The chemical problem at this site is how to cover a hydrophobic patch while accommodating the charged side chains, mostly acidic, that come with it. The target is an SMI1/KNR4 family protein from Pseudomonadota, and the binder is an antibody Fv that meets it across helix, strands and loops.

Target sequence: MRRYHSHLGRDIVLTGGSARDLAPGQFGVLAIDGGAGGWSVVHKGPDGEVVELNNEMHFELPEEALGFVKELIGLMASEDPAA

Starting Fv: VH: QVQLVQSGAEVKKPGSSVKVSCKASGGSLDRYVAGWVRQAPGQGLEWVGSVIPRLNNTNYARKFQGRVTITADKSSNIAYMELTSLRFEDTAVYYCARIKVKESSSSPGGYYVGGVVWGQGTTVTVSS VL: QSALTQPPSASGSPGQSVTISCTGTYNDVEFGDSVSWYQQHAGKVPKLMIFEFSKRPSGVPDRFSGSKSGNTASLTVSGLQAEDEADYYCSSFDILRLKSVFGGGTKLTVL

Computed backbone of the complex, before any changes:
Amino acid sequence: MRRYHSHLGRDIVLTGGSARDLAPGQFGVLAIDGGAGGWSVVHKGPDGEVVELNNEMHFELPEEALGFVKELIGLMASEDPAA
Amino acid sequence: QVQLVQSGAEVKKPGSSVKVSCKASGGSLDRYVAGWVRQAPGQGLEWVGSVIPRLNNTNYARKFQGRVTITADKSSNIAYMELTSLRFEDTAVYYCARIKVKESSSSPGGYYVGGVVWGQGTTVTVSS
Amino acid sequence: QSALTQPPSASGSPGQSVTISCTGTYNDVEFGDSVSWYQQHAGKVPKLMIFEFSKRPSGVPDRFSGSKSGNTASLTVSGLQAEDEADYYCSSFDILRLKSVFGGGTKLTVL
Repeated sequence: MRRYHSHLGRDIVLTGGSARDLAPGQFGVLAIDGGAGGWSVVHKGPDGEVVELNNEMHFELPEEALGFVKELIGLMASEDPAA
Repeated sequence: QVQLVQSGAEVKKPGSSVKVSCKASGGSLDRYVAGWVRQAPGQGLEWVGSVIPRLNNTNYARKFQGRVTITADKSSNIAYMELTSLRFEDTAVYYCARIKVKESSSSPGGYYVGGVVWGQGTTVTVSS
Repeated sequence: QSALTQPPSASGSPGQSVTISCTGTYNDVEFGDSVSWYQQHAGKVPKLMIFEFSKRPSGVPDRFSGSKSGNTASLTVSGLQAEDEADYYCSSFDILRLKSVFGGGTKLTVL
């Protein structure tokens, strides 16, 4: 099942499928073995390259993976006065 | 503005460990990347490792893997680098850096260094 | 993993232009995101001069410019001045993987 969550103007794709469900620039939370293998976090770059985040370690719960992605998006948003 | 103040110089024996601190004042480390870069006498800059304090997410240069631990305490606004099993060639100035990450406007979804604040450096001398 | 290769030295006379190259092995996605250039005067901390291949931070003179062509990033210092004499480092930073690498550095001498 594929769902979308928006955070700071960026879509986060929650899917039991593959990183092919991501458009360039999107972050994803992927269920591994329907969630039994945990939840991975990924990013698809502007050139279509997919990078697995969190040093390729999986989260036990989808909420944890989603929280990680939200915090990472917040770090990369223009919250710094110099932005 | 933000300043990074590092702990003082250290003289260590081979085989021992050193832990260098880096405290931010006038700003936060919480939503930045904290990086560690060293420079041996007469040599170039060498990346040691990085941490995102908010996420406790780290990575290290391959040559330091297994000997370095980088941590951050966001509540005290301090980052740390600990290097173990010291060798003579670890003699260097160790810099911390606060790195602002920005998204490219020309390649959305691409990220880049948008600003860097450097600490003053900590000289670590490994001598018998 | 990928080495960034810089010439060990460069020189020019006042008022001339000097270009410093930074060539990498660019077959790994870890190093495709950005190249930055740092200036370091003797005994000083490094200073960010160029980011994202060609952009200048506020306060950096426009005589410092950057470009990219293929697997080579370049820093050009035009209107060379005595205070430009320093070491210059290119750096690549894969932000999402938290991986960085520096070139070996180029000592720029103003003749």

None of these binders has been made or assayed, so all structures and binding effects are predictions. Numbering runs sequentially along each chain. Binder residues are marked VH or VL, and unmarked residues belong to the target. Each variant is built on the parent, meaning the best design so far.

With VH Gly110Met in place, the binder is predicted to roughly match the parent. This CDR-H3 glycine only grazes the target's Pro46, whereas methionine rests against it. VL Leu96 also picks up Leu53, but the backbone of VH Gly109 loses its hydrogen bond to His43. The gains and the loss may cancel, and the edit is not kept.

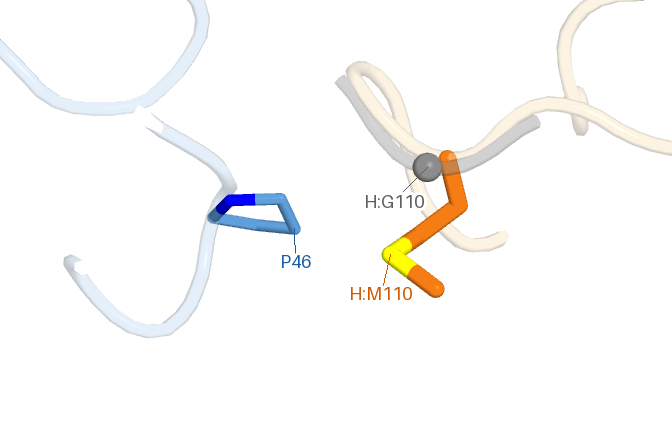
VH Gly110Met near Pro46, with the old residue in gray, the new side chain in orange and the target in blue. Here and below, any dashes link polar atoms that lie close in one sampled model; only those that persist from model to model count as bonds in the text.

After VH Ile52Tyr, the computed affinity is lower. Either side chain at this CDR-H2 position lies against Leu75 on the target helix, so the larger ring finds no new partner. Meanwhile VL Arg97 loses its salt bridge to Glu49, which may mean the extra bulk shifts how the Fv sits. Isoleucine stays.

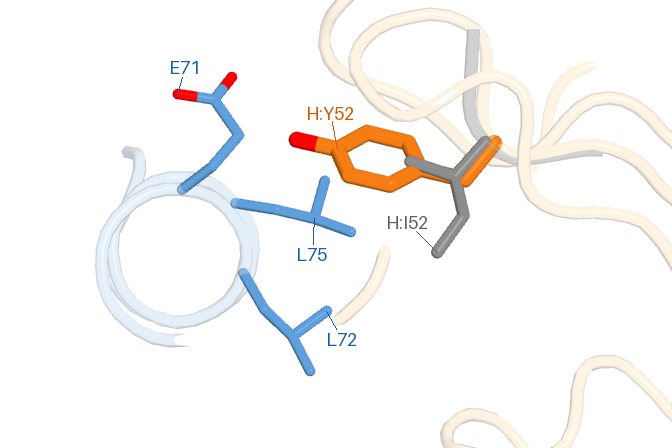
VH Ile52Tyr beside the target's Glu71, Leu72 and Leu75.

With VH Gly109Phe applied, binding is expected to be enhanced. This CDR-H3 position trades its backbone hydrogen bond to His43 for packing against Gly25 and Pro46. Along the same loop, VH Lys100 gains a hydrogen bond to the Leu75 backbone and VH Glu103 settles against Arg10 and Met76, while VH Val101 eases off Leu75 and VH Tyr111 leaves Phe27 and His43. The benefit could come from the new packing or from replacing a flexible glycine and reshaping the loop. This variant becomes the parent.

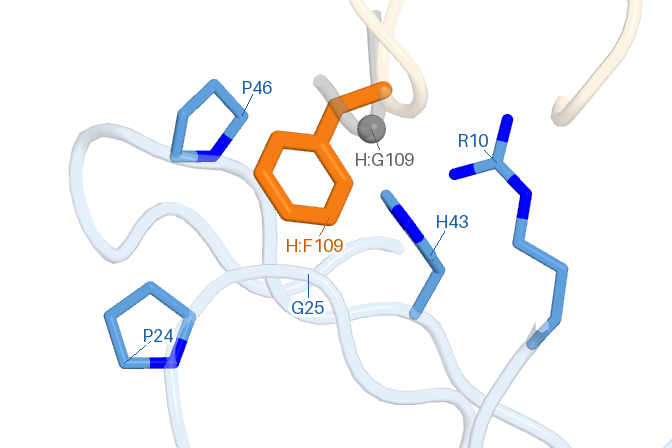
VH Gly109Phe with the target's Arg10, Pro24, Gly25, His43 and Pro46.

With VH Tyr111Pro in place, the binder is predicted to underperform the parent. Proline still touches Met76, as tyrosine does, and VL Leu96 gains Leu72, but the bond from VH Lys100 to the Leu75 backbone disappears. Proline restricts the backbone and has no amide hydrogen, so it may distort CDR-H3. The edit is dropped.

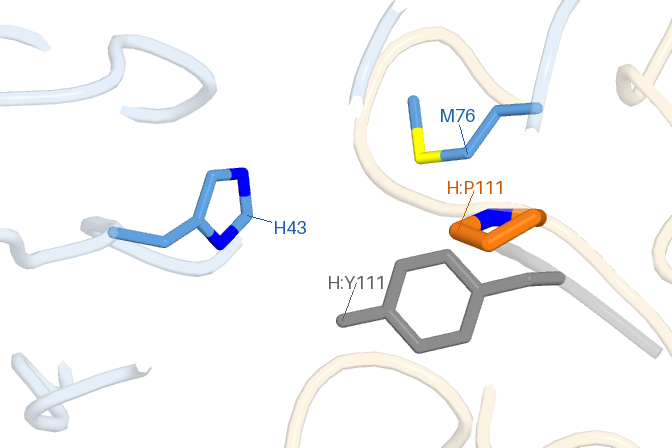
VH Tyr111Pro near the target's His43 and Met76.

After VH Arg54Phe, the modelled affinity falls. In CDR-H2, arginine both lies against Glu71 and forms a salt bridge with it. Phenylalanine keeps the packing and reaches Leu75 too, but cannot pair with a carboxylate. The charge pair seems worth more than the added hydrophobic contact, so arginine remains.

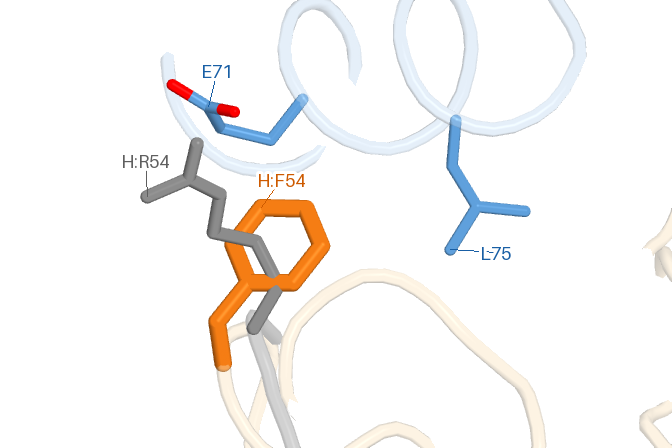
VH Arg54Phe beside the target's Glu71 and Leu75.

With VH Tyr32Gln applied, predicted binding is reduced. The CDR-H1 tyrosine hydrogen-bonds to Asp80 in a target loop, while the shorter glutamine merely brushes Leu75. VH Lys100 also loses its bond to the Leu75 backbone. Taking a partner away from Asp80 is a plausible cost, and the edit is discarded.

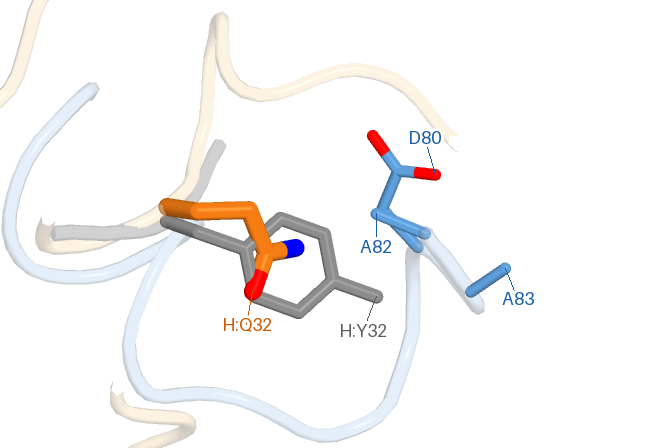
VH Tyr32Gln with the target's Asp80, Ala82 and Ala83.

With VH Tyr32Arg in place, the binder is computed to be about level with the parent. The bond from tyrosine to Asp80 goes again, as does the one from VH Lys100 to Leu75. Here, though, arginine lies against Ala83 and hydrogen-bonds to its backbone, and neighboring VH Arg31 forms a salt bridge with Asp80. These replacements probably offset the losses, but with no net gain, tyrosine stays.

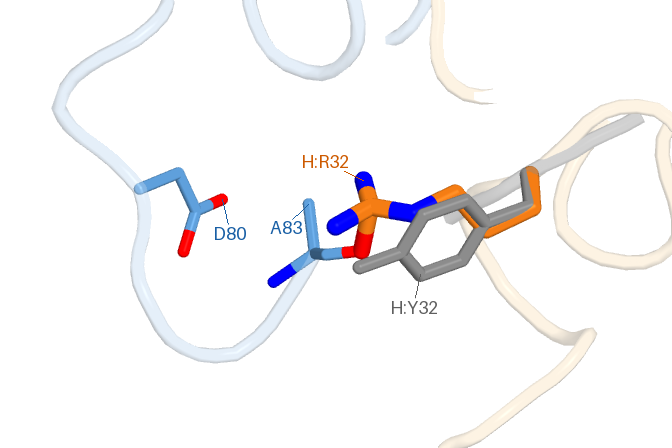
VH Tyr32Arg near the target's Asp80 and Ala83.

After VH Val101Thr, the affinity is predicted to be lower. Valine in this CDR-H3 position skims Leu75 and Met76, and the similarly shaped threonine skims these and Ala77. VH Tyr111 gains a hydrogen bond to Arg10, VL Ile95 meets Leu75 and VL Leu96 meets Phe27, while VH Lys100 loses its bond to Leu75. The contacts give no clear explanation, although a hydroxyl may be costly beside nonpolar side chains. Valine is retained.

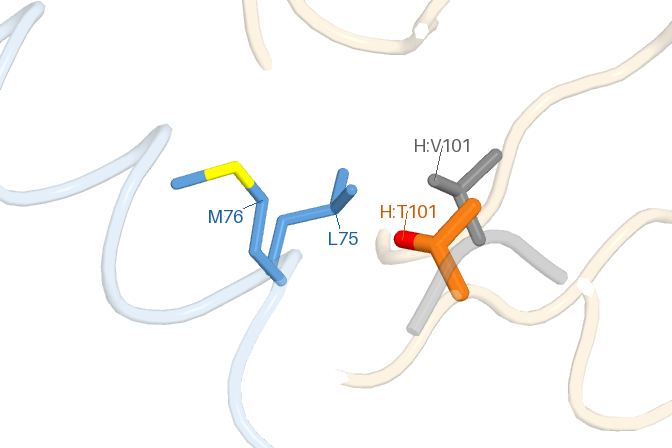
VH Val101Thr beside the target's Leu75 and Met76.

With VL Leu96Tyr applied, modelled binding is enhanced. In the parent, this CDR-L3 leucine contacts His43 and Leu53. Tyrosine holds both and extends to Phe27 on a strand and Leu72 on the helix. Its broad ring appears to span this largely hydrophobic surface more fully. The edit joins VH Gly109Phe in the parent.

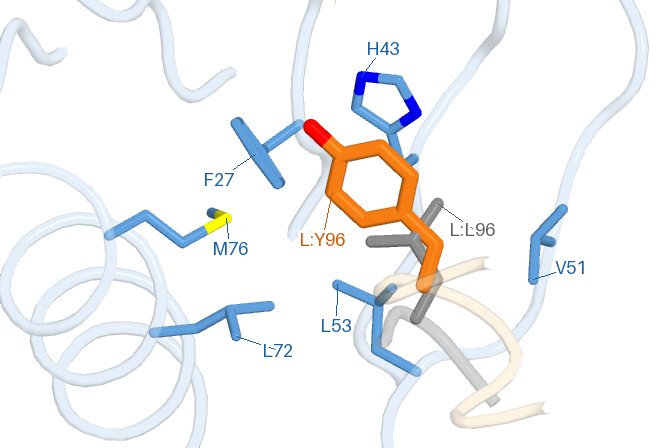
VL Leu96Tyr among the target's Phe27, His43, Val51, Leu53, Leu72 and Met76.

With VH Tyr111Asp in place, the binder is expected to fall short of the parent. Tyrosine now makes only glancing contact with Met76, and so does aspartate. Elsewhere, VH Val101 loses its packing with Met76, and Leu72 passes from VL Tyr96 to VL Ile95. A carboxylate may be poorly tolerated beside this nonpolar surface, and the edit is not carried forward.

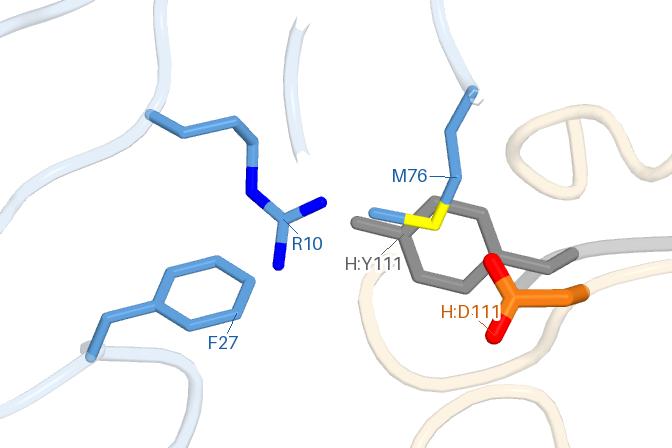
VH Tyr111Asp with the target's Arg10, Phe27 and Met76.

After VL Ile95His, the predicted affinity is far lower. Isoleucine in CDR-L3 sits against Met76, a natural pairing of hydrophobic side chains. With histidine, the Fv cannot be placed reliably on the target, so there are no new contacts to interpret. A polar ring may simply fit badly here. Isoleucine stays.

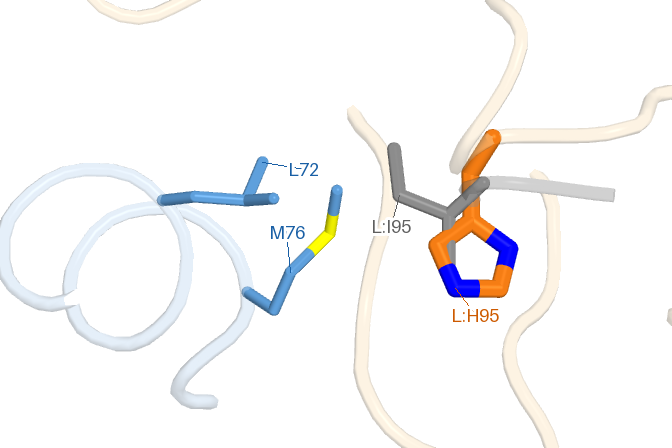
VL Ile95His with the target's Leu72 and Met76.

With VH Tyr111Phe applied, computed binding is reduced. Removing just the hydroxyl turns a faint contact with Met76 into no consistent contact, and VH Val101 again loses its packing with Met76. An aromatic ring alone is apparently not enough. Tyrosine may support the shape of CDR-H3, though its direct contacts do not explain the preference. The parent is unchanged.

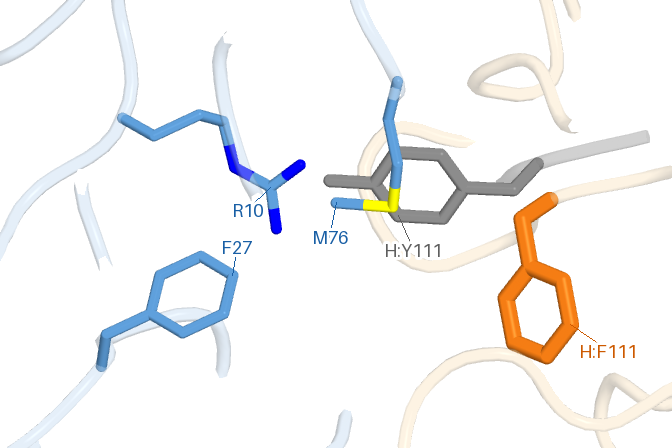
VH Tyr111Phe near the target's Arg10, Phe27 and Met76.

With VH Phe109Tyr in place, the binder is predicted to perform much like the parent. Phenylalanine covers Pro24, Gly25 and Pro46, of which tyrosine keeps only Pro46. VL Tyr96 loses Leu72, but the VH Gly110 backbone gains a hydrogen bond to Arg10, which may compensate. Phenylalanine is kept.

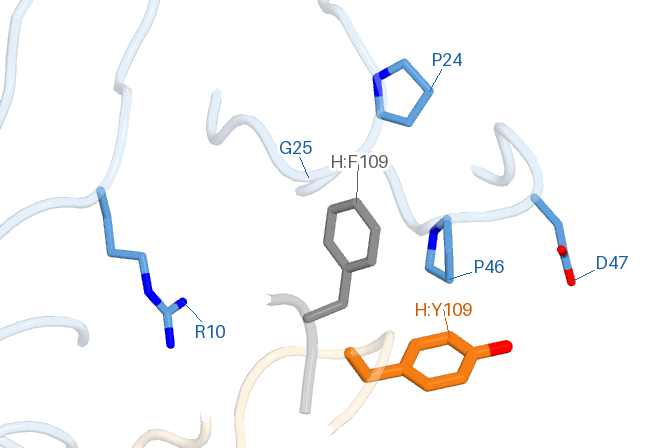
VH Phe109Tyr with the target's Arg10, Pro24, Gly25, Pro46 and Asp47.

After VH Phe109Leu, the expected affinity is about the same. Leucine gives up the ring's packing and only brushes Pro46, while VH Glu103 loses its salt bridge to Arg10 and VL Ile95 loses Met76. The contacts do not explain why this costs so little. Since phenylalanine, tyrosine and leucine fare alike, the earlier gain may owe more to replacing glycine than to aromatic packing. The parent stands.

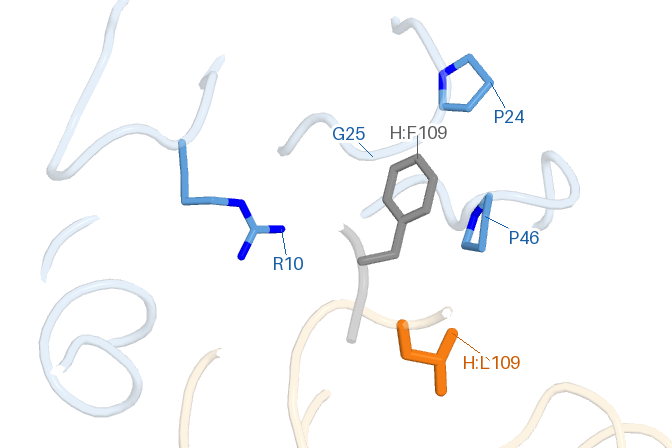
VH Phe109Leu beside the target's Arg10, Pro24, Gly25 and Pro46.

With VH Glu103Phe applied, binding is predicted to be enhanced. The CDR-H3 glutamate pairs with Arg10, touches Ala77 and shares a backbone-to-backbone hydrogen bond with Met76. Phenylalanine forfeits the salt bridge, keeps the backbone bond and nestles among Arg10, Phe27, Ile73, Met76 and Ala77. VL Tyr96 also gains Val51, although VH Ile52 loses Leu75 and VH Val101 loses Met76. Covering this mostly nonpolar patch probably repays more than the charge pair did, and the edit enters the parent.

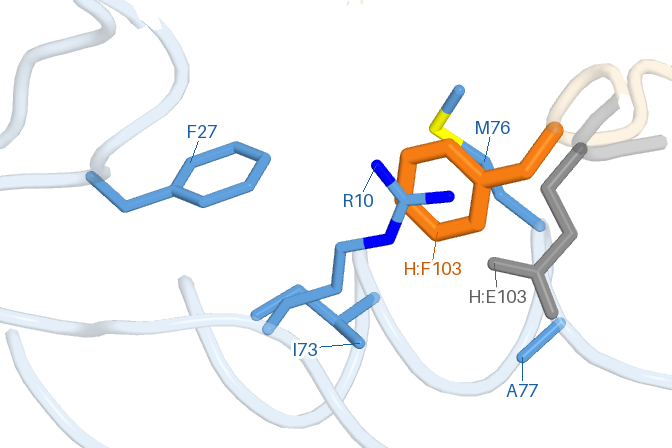
VH Glu103Phe among the target's Arg10, Phe27, Ile73, Met76 and Ala77.

With VH Lys100Glu in place, the modelled binder roughly matches the parent. Lysine hydrogen-bonds to Ser78 and the Leu75 backbone and lies against Asp80, whereas glutamate finds no lasting partner. Nearby VH Lys102, however, takes over the bond to Leu75 and leans on Met76, which may be why the charge reversal is tolerated. The edit is not adopted.

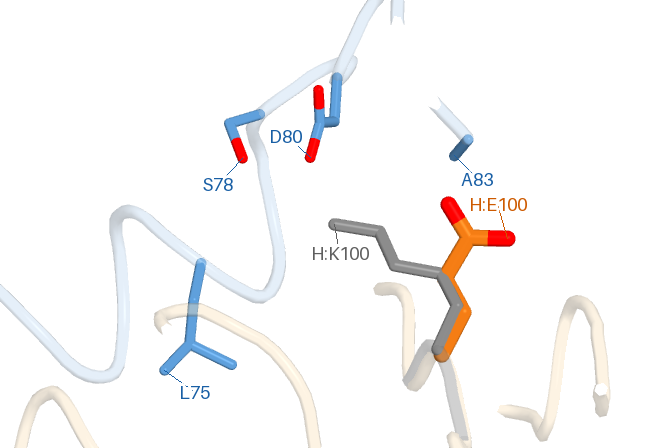
VH Lys100Glu with the target's Leu75, Ser78, Asp80 and Ala83.

The best design overall is VH Glu103Phe + VH Gly109Phe + VL Leu96Tyr. It is predicted to bind far better than the starting Fv, and its interface is modelled with confidence.

Final Fv: VH: QVQLVQSGAEVKKPGSSVKVSCKASGGSLDRYVAGWVRQAPGQGLEWVGSVIPRLNNTNYARKFQGRVTITADKSSNIAYMELTSLRFEDTAVYYCARIKVKFSSSSPFGYYVGGVVWGQGTTVTVSS VL: QSALTQPPSASGSPGQSVTISCTGTYNDVEFGDSVSWYQQHAGKVPKLMIFEFSKRPSGVPDRFSGSKSGNTASLTVSGLQAEDEADYYCSSFDIYRLKSVFGGGTKLTVL

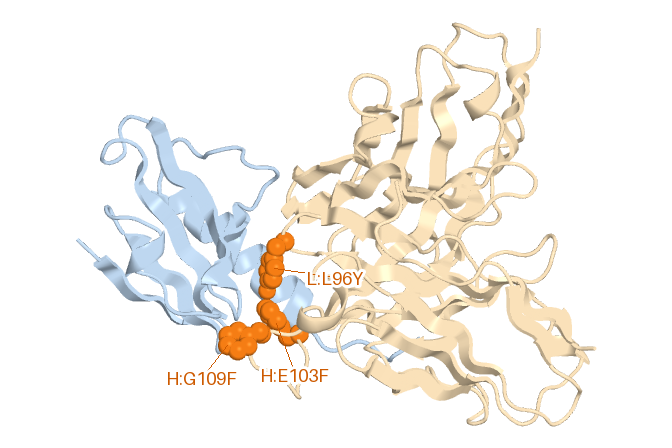
The whole final complex, with the target in pale blue, the binder in pale orange and the side chains that differ from the start as orange spheres.

Against this target, the predictions favor aromatic side chains that bridge the helix and strands: phenylalanine at VH 103 against Phe27, Ile73 and Met76, and tyrosine at VL 96 against Phe27, His43 and Leu72. VH 109, by Pro46, favors a substantial side chain over glycine, with phenylalanine, tyrosine and leucine about equal. Aliphatic residues complete the cover of the helix, with VL Ile95 on Met76 and the unvaried VH Leu55 on Phe68, Leu72 and Leu75.

Around that core, the predictions favor polar partners for the acids, notably VH Arg54 for Glu71 and a donor such as VH Tyr32 for Asp80. VL Arg97 and VH Lys102 also pair with Glu49 and Glu79, though no variant tests them. Some polar contacts look dispensable, since the salt bridge to Arg10 can be traded for packing and VH Lys100 can be replaced. The changes to avoid, on these predictions, are histidine at VL 95 above all, then threonine for VH Val101, tyrosine for VH Ile52, giving up the pairing with Glu71 or Asp80, and replacing VH Tyr111, where even phenylalanine falls short.